The target was the bacterial RNA-binding protein KhpA: MGDVRALVQVVARALADDPSQVTVTEGEHRGISVVEVFMAPGELGRLIGRQGRTAQALRTLAQTTAERDGRKVQVEFRDGSPRR

The starting design was a minibinder of 65 residues: DELTEDEAVRLLTRNMHRFMKAFGVKDLHVYRPGVLALIHALAGPDADAERIFNRIDARVKELAQ

Backbone model:
């Protein structure tokens, strides 16, 4: 399901200075869903926030959403764009 | 810096409503733990996250009518 990806994208874009630079992908690594958040260079530090509070909030949101479907998810934060 | 309560309500109401409408989710409580964590991240650890969540929930329900 793409609902975890879409929810994370909505929130990450709401927090970004330039929402158009935010891309969120969903993939799988060793049987676990991996949601990757790509931010403009420089925005990654701001999204993570002091002591990582914002990043942890996004992880909590994703994990809570996934657990309702019995799924496990990992959220990763990257600067730049996804590889082609 | 930290958002005021009103700013957090406006931001999250707009974005959560748009998401919920797009995915056919009708109940904000589906996302409650995550939304509470996000409220604290945006409005600070001392914010009344329960009150802010309830305001968002009420606003989302109004928009859904």
């Amino acid at each position: 399901m793409g609902d975890v990806r879409a929810l994370v994208q909505v929130v990450a874009r709401a927090l970004a200075d330039d929402p158009s630079q935010v891309t969120v992908t969903e993939g799988e690594h060793r049987g676990i869903s991996v949601v990757e958040v790509f931010m403009a260079p420089g925005e990654l530090g701001r999204l993570i926030g002091r002591q990582g509070r914002t990043a942890q909030a996004l992880r909590t949101l994703a994990q809570t959403t996934a657990e309702r479907d019995g799924r496990k998810v990992q959220v990763e934060f990257r600067d730049g764009s996804p590889r082609r | 810096d930290e958002l005021t309560e009103d700013e957090a309500v406006r931001l999250l109401t707009r974005n959560m409503h748009r998401f919920m409408k797009a995915f056919g989710v009708k109940d904000l409580h589906v996302y409650r733990p995550g939304v509470l964590a996000l409220i604290h991240a945006l409005a600070g650890p001392d914010a009344d996250a329960e009150r802010i969540f309830n305001r968002i929930d009420a606003r989302v329900k109004e928009l859904a009518q």

The site lay mainly on two helical stretches of KhpA. One supplied Asp3 and a nonpolar run of Ala6, Leu7, Val10, Val11, Ala14 and Leu15. The other supplied Arg53, Thr54, Gln56, Ala57, Thr60, Leu61, Thr64, Thr65 and Arg68, with Arg50 in a preceding loop. The starting design could not be placed reliably on the target. All structures and binding outcomes here were computed, and none was measured in an assay.

## Variant 1: position 37

With glutamine in place of Ala37, in the binder's second helix, the modelled interface improved over the start. The binder now took a defined position, with Gln37 resting against target Ala57 and Thr60 and hydrogen bonding to the latter. The longer side chain probably helped by bringing an amide within reach of the threonine, which alanine's methyl group cannot do. This variant became the running best.

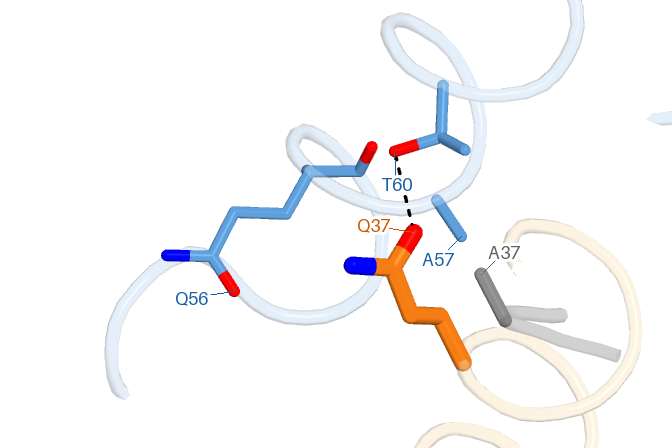
Glutamine (orange) in place of binder Ala37 (gray), with target Gln56, Ala57 and Thr60 in blue. Here and below, any dashes link polar atoms that lie close in one sampled model; the text counts only contacts that most of the models share.

## Variant 2: position 19

Serine in place of Phe19, in the binder's first helix, scored far below the running best. The phenyl ring had lain against target Leu7, whereas the serine variant had no dependable placement. A small polar side chain was presumably poor cover for the leucine, and Phe19 was retained.

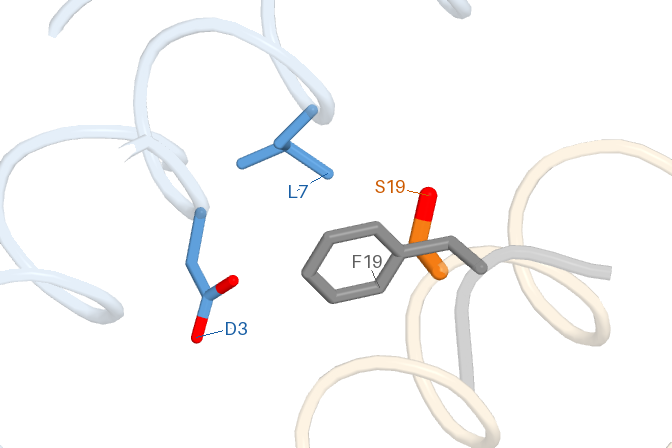
Serine in place of binder Phe19, beside target Asp3 and Leu7.

## Variant 3: position 37

The modelled interaction became much weaker with valine in place of binder Gln37. Glutamine had touched target Ala57 and hydrogen bonded to target Thr60, and without it the binder's position was again uncertain. Valine, like alanine, is short and has no polar side-chain group, which suggests that reach and hydrogen bonding mattered here. Gln37 stayed.

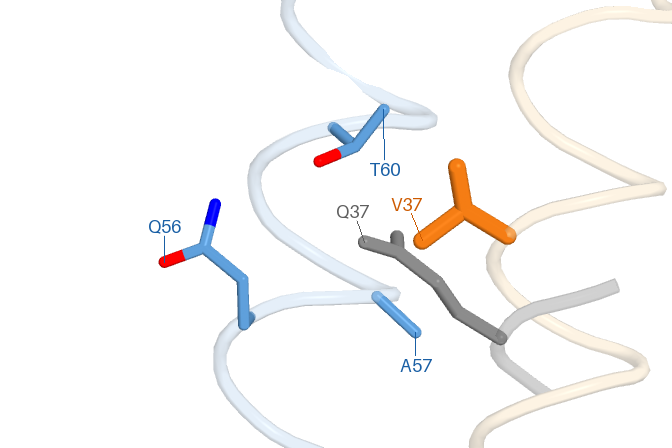
Valine in place of binder Gln37, with target Gln56, Ala57 and Thr60.

## Variant 4: positions 19 and 33

A binder carrying asparagine in place of Phe19 and arginine in place of Pro33 was inferior by the score and was set aside. Phe19 had covered target Leu7, while Pro33, in the second helix, had only grazed target Thr60. No reliable complex emerged. A polar residue at position 19 may again have been unsuitable, but its effect could not be separated from the arginine's.

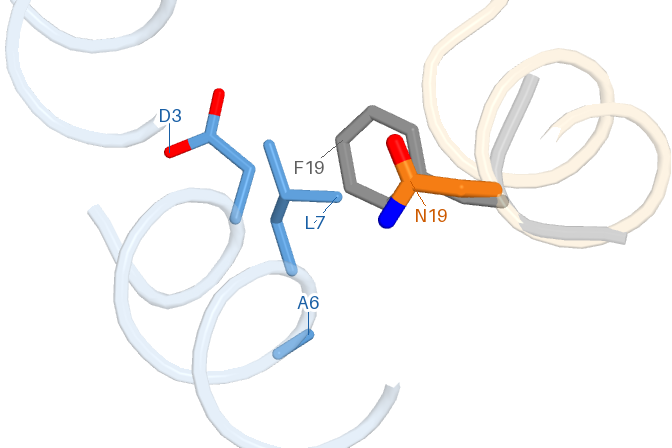
Asparagine in place of binder Phe19, overlaid on the earlier design's pose near target Asp3, Ala6 and Leu7.

## Variant 5: position 41

Tyrosine in place of Ala41, in the binder's second helix, made the modelled interface deteriorate sharply. Alanine had fitted against target Arg53 and Thr54, but the tyrosine variant found no clear position. The helices probably approached too closely here to admit an aromatic ring, and the mutation was dropped.

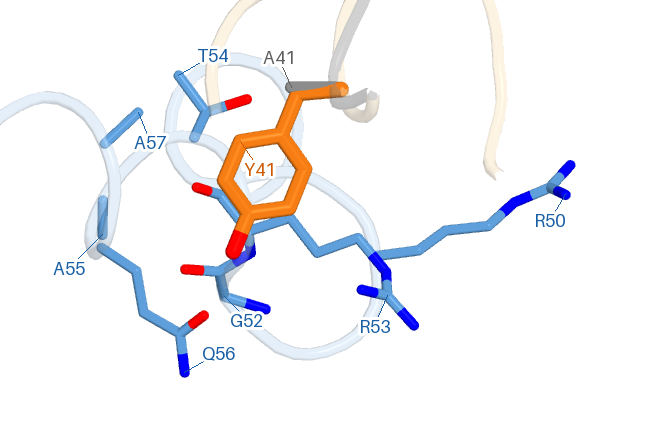
Tyrosine in place of binder Ala41, superimposed on the earlier design's pose among target residues including Arg50, Arg53, Thr54 and Ala57.

## Variant 6: position 34

With arginine in place of Gly34, also in the second helix, the binder scored far below the running best. Glycine had made only glancing contact with target Ala57, Thr60 and Leu61, yet its replacement left the complex poorly defined. Having no side chain may have let the helix lie close to a surface with little room for a long, charged group. Gly34 was kept.

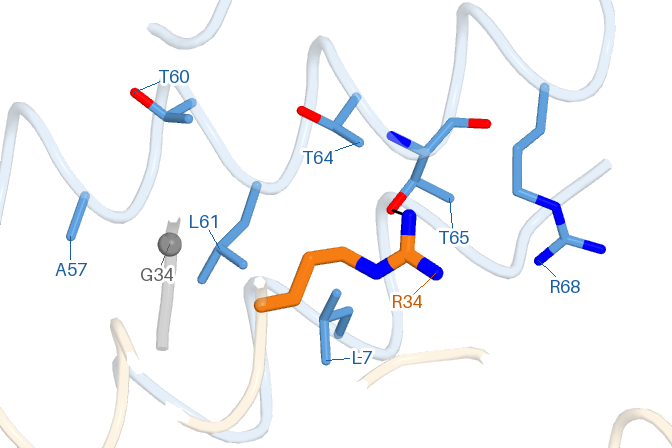
Arginine in place of binder Gly34, with target Ala57, Thr60, Leu61 and neighbouring residues.

## Variant 7: position 31

Phenylalanine in place of Tyr31, early in the binder's second helix, weakened the modelled interaction and was not adopted. Tyrosine had nestled among target Leu7, Leu61, Thor64 and Thr65, spanning both helical stretches. The variant could not be positioned with confidence. Only the hydroxyl had been removed, so that group probably suited the nearby threonines, although no hydrogen bond from it was seen in the running best.

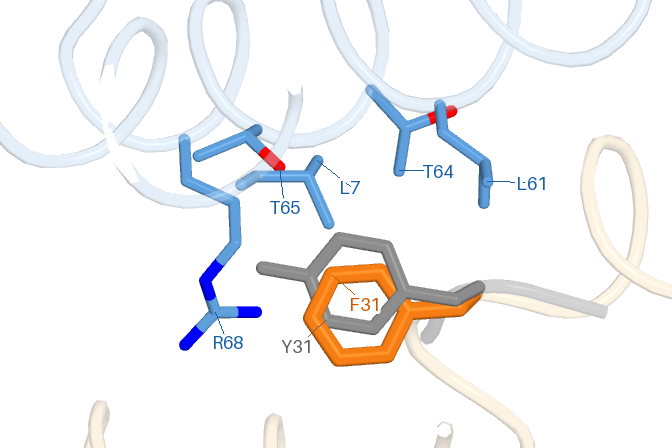
Phenylalanine in place of binder Tyr31, with target Leu7, Leu61, Thor64, Thr65 and Arg68.

## Variant 8: positions 31 and 38

Tryptophan in place of Tyr31, together with histidine in place of Leu38, gave a binder that was far inferior by the score. Tyr31 had bridged the target's helices and Leu38 had met target Val11 and Ala57, but the variant had no settled arrangement. The larger ring may have crowded its niche, or histidine may have been too polar for its surroundings. Neither mutation was carried forward.

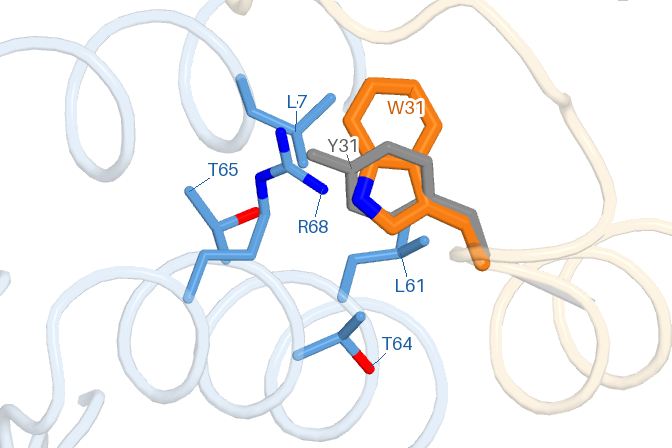
Tryptophan in place of binder Tyr31, overlaid on the earlier design's pose with target Leu7, Leu61, Thor64, Thr65 and Arg68.

## Variant 9: position 41

The modelled interface deteriorated greatly with glutamine in place of binder Ala41. Alanine's fit against target Arg53 and Thr54 gave way to an uncertain placement. A flexible polar side chain had now fared poorly, as had an aromatic one, pointing to size as the likely problem. Ala41 remained.

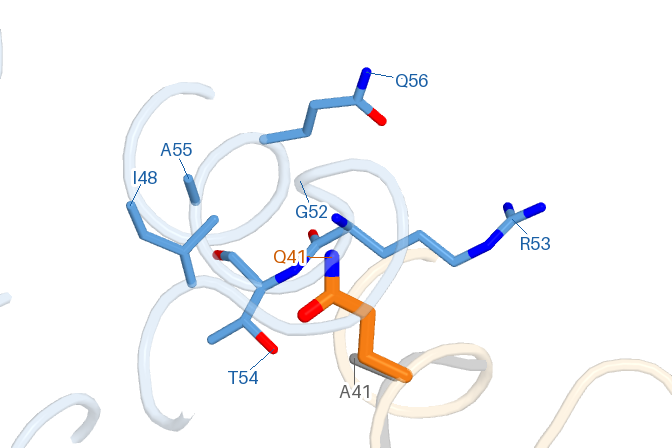
Glutamine in place of binder Ala41, superimposed on the earlier design's pose near target Gly52, Arg53, Thr54 and Gln56.

## Variant 10: positions 23 and 38

A binder with asparagine in place of Phe23 and isoleucine in place of Leu38 scored about level with the running best, which was retained. Phe23, late in the first helix, had leaned on target Asp3 and Ala6, whereas Asn23 hydrogen bonded to that aspartate. Ile38 kept leucine's contacts with target Val11 and Ala57 and added target Leu61.

Elsewhere, binder Phe19 reached target Val4 and Thr65, and binder Val25 reached target Arg68. However, binder Tyr31 parted from target Thr65, and binder Gln37 lost both its packing and its hydrogen bond with target Thr60. The gains and losses may have cancelled.

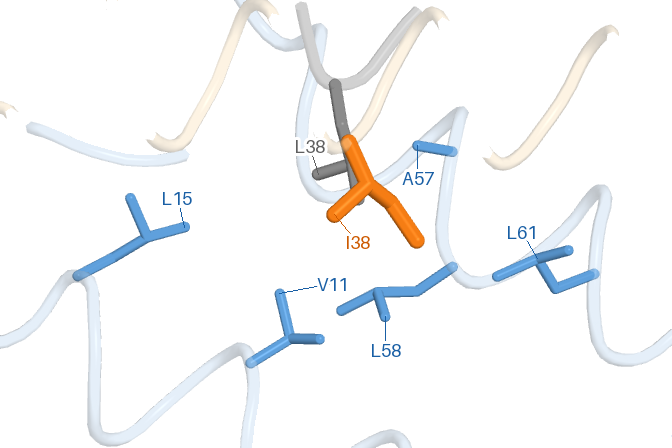
Isoleucine in place of binder Leu38, with target Val11, Leu15, Ala57, Leu58 and Leu61.

## Variant 11: position 2

Tyrosine in place of Glu2, in the binder's N-terminal loop, made the modelled interaction much stronger. Glutamate had formed no lasting contact, despite a charge complementary to arginine, whereas tyrosine lay against target Arg50. An aromatic ring can associate with both the aliphatic stem and the flat cationic head of arginine, which plausibly anchored this edge of the interface. The variant, carrying Tyr2 and Gln37, became the running best.

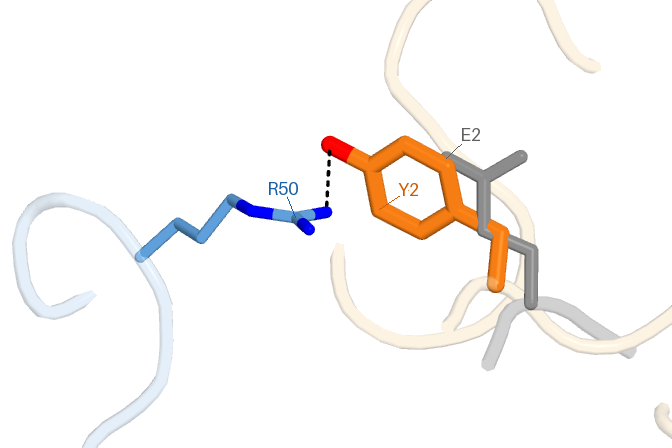
Tyrosine in place of binder Glu2, beside target Arg50.

## Variant 12: position 23

Threonine in place of binder Phe23 scored far below the new running best and was set aside. The ring had covered target Gly2, Asp3 and Ala6. Threonine touched only the aspartate among these, though it formed a backbone hydrogen bond with target Arg68, which binder Val25 also met. Binder Met16 and Tyr31 lost target Leu7, and binder Phe19 lost target Ala6. The reduced nonpolar packing apparently outweighed the additions in this background.

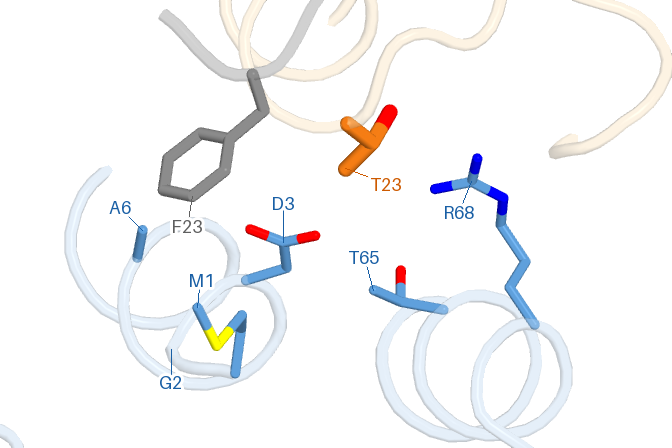
Threonine in place of binder Phe23, with target residues including Gly2, Asp3, Ala6 and Arg68.

## Variant 13: position 19

With valine in place of binder Phe19, the modelled interface deteriorated severely, and the running best stood. Phenylalanine had contacted target Ala6 and Leu7, while valine reached only the leucine. Binder Phe23 exchanged target Ala6 for target Leu7 and Thr65, and binder Met16 lost target Leu7. A new hydrogen bond from binder Tyr31 to target Thr65 seemingly did not make up for this rearrangement.

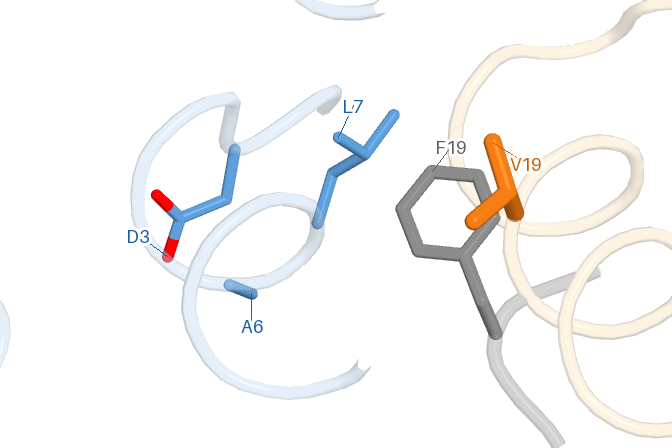
Valine in place of binder Phe19, with target Asp3, Ala6 and Leu7.

## Variant 14: positions 19 and 23

Combining valine in place of Phe19 with threonine in place of Phe23 gave a binder that was superior by the score, and it became the running best. Both rings had touched target Ala6. Now Val19 sat against target Leu7 and Val10, and Thr23 against target Asp3 and Leu7. Binder Asn15 switched from target Val10 to Val11, binder Arg18 picked up target Val10, and binder Val25 met target Arg68. Binder Leu11 and Met16 lost target Ala14 and Leu7, respectively.

Each mutation had been strongly unfavourable alone, so the benefit belonged to the pair. Two compact, branched side chains may have let the first helix settle in a way that either remaining ring prevented.

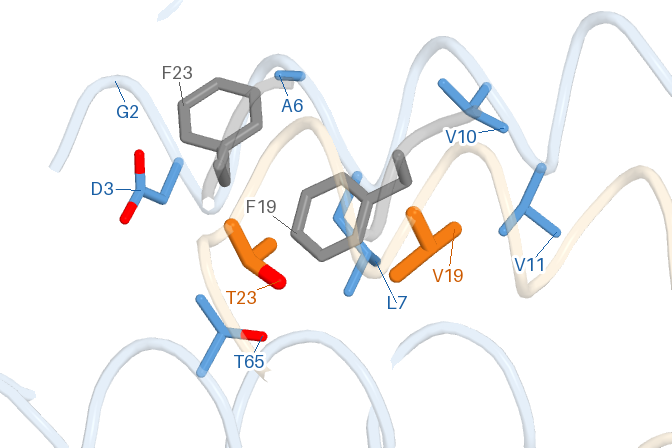
Valine in place of binder Phe19 and threonine in place of binder Phe23, with target residues including Asp3, Ala6, Leu7 and Val10.

## Variant 15: positions 15 and 42

The modelled interface improved when the binder carried isoleucine in place of Asn15 and phenylalanine in place of Leu42, and both entered the running best. In the first helix, Asn15 had touched target Val11 and Ala14, while Ile15 kept only the alanine. In the second, Phe42 met target Leu15 as leucine had, and binder Ala41 lost target Thr54. These contacts did not explain the gain. Better nonpolar coverage was a possible cause, but neither mutation was tested alone.

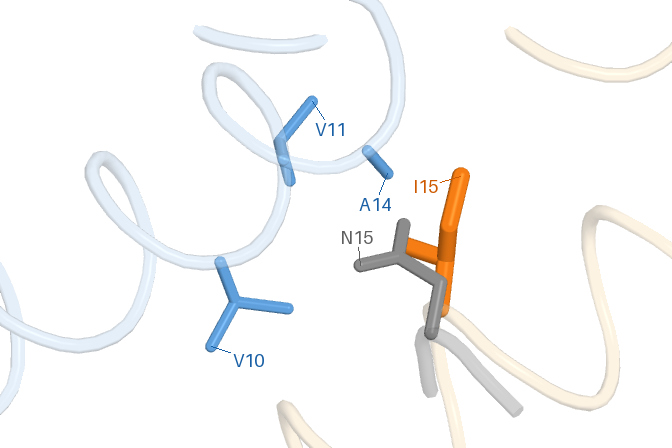
Isoleucine in place of binder Asn15, with target Val10, Val11 and Ala14.

## Variant 16: positions 15 and 23

A binder with phenylalanine in place of Ile15 and arginine in place of Thr23 was far inferior by the score and was discarded. Position 15 left target Ala14 for target Leu7, Val10, Val11 and Leu61. Arg23 traded target Leu7 for Thr65 and formed salt bridges with target Asp3 and Asp69, but came near the like charge of target Arg68.

Binder Val30, Leu38 and Ala41 gained contacts, yet binder Val19 lost target Val10, and binder Tyr31 lost target Leu7 and its hydrogen bond to target Thr65. Charge repulsion, or displacement of neighbours by the new ring, may have outweighed the added interactions.

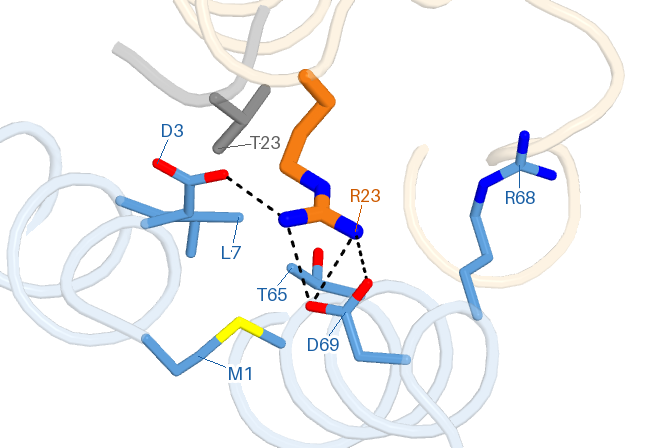
Arginine in place of binder Thr23, with target residues including Asp3, Thr65, Arg68 and Asp69.

## Variant 17: position 38

Phenylalanine in place of binder Leu38 left the modelled interaction essentially unchanged. Leucine had touched target Ala57, and the ring also reached target Val11, Thr54, Leu58 and Leu61. This largely nonpolar recess appeared to tolerate extra bulk without rewarding it, and Leu38 was kept.

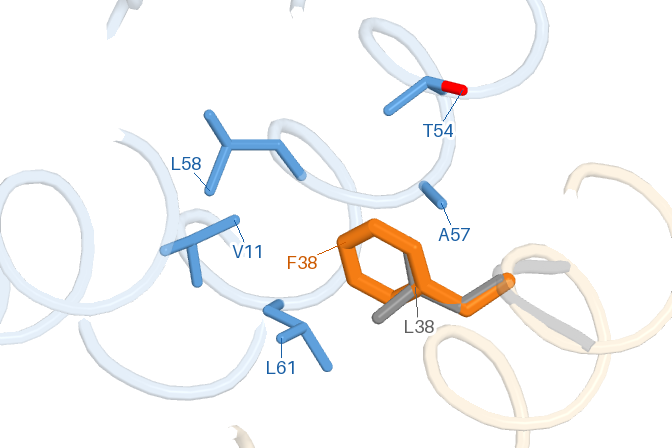
Phenylalanine in place of binder Leu38, with target Val11, Thr54, Ala57, Leu58 and Leu61.

## Variant 18: position 7

Glutamine in place of Glu7, in the binder's first helix, scored about the same as the running best and was not carried forward. Neither side chain engaged the target consistently, which probably explains why removing the charge mattered little.

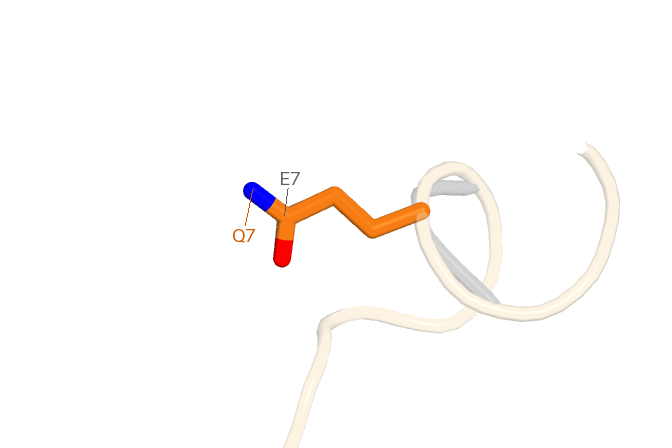
Glutamine in place of binder Glu7, with no target residue near enough to be drawn.

## The resulting design and the target's preferences

The best design overall was variant 15: DYLTEDEAVRLLTRIMHRVMKATGVKDLHVYRPGVLQLIHAFAGPDADAERIFNRIDARVKELAQ

It differed from the start by Tyr2, Ile15, Val19, Thr23, Gln37 and Phe42, scored far above it, and had a confidently predicted interface.

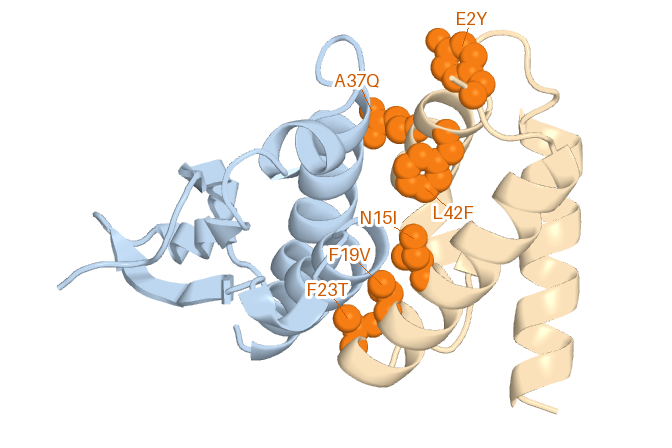
The whole final complex, with the target pale blue, the binder pale orange and the side chains that differ from the start as orange spheres.

On the binder's second helix, the predictions favoured tyrosine at position 31, lying among target Leu7, Leu61 and Thor64 and hydrogen bonding to target Thr65, and glutamine at 37, hydrogen bonding to target Thr60. They preferred very small residues at 34 and 41. Position 38, over target Ala57, accepted leucine or phenylalanine about equally. In the N-terminal loop, tyrosine at 2 against target Arg50 gave the largest predicted gain of any step.

Along the target's nonpolar stretch from Leu7 to Leu15, the predictions favoured binder Val19 and Thr23 as a pair, and the hydrophobic combination of binder Ile15 and Phe42. They argued against making only half of the Val19 and Thr23 change, removing the hydroxyl at 31, using a short nonpolar residue at 37, adding bulk at 34 or 41, or putting a polar residue at 19. Tryptophan at 31 with histidine at 38, and phenylalanine at 15 with arginine at 23, were disfavoured as combinations.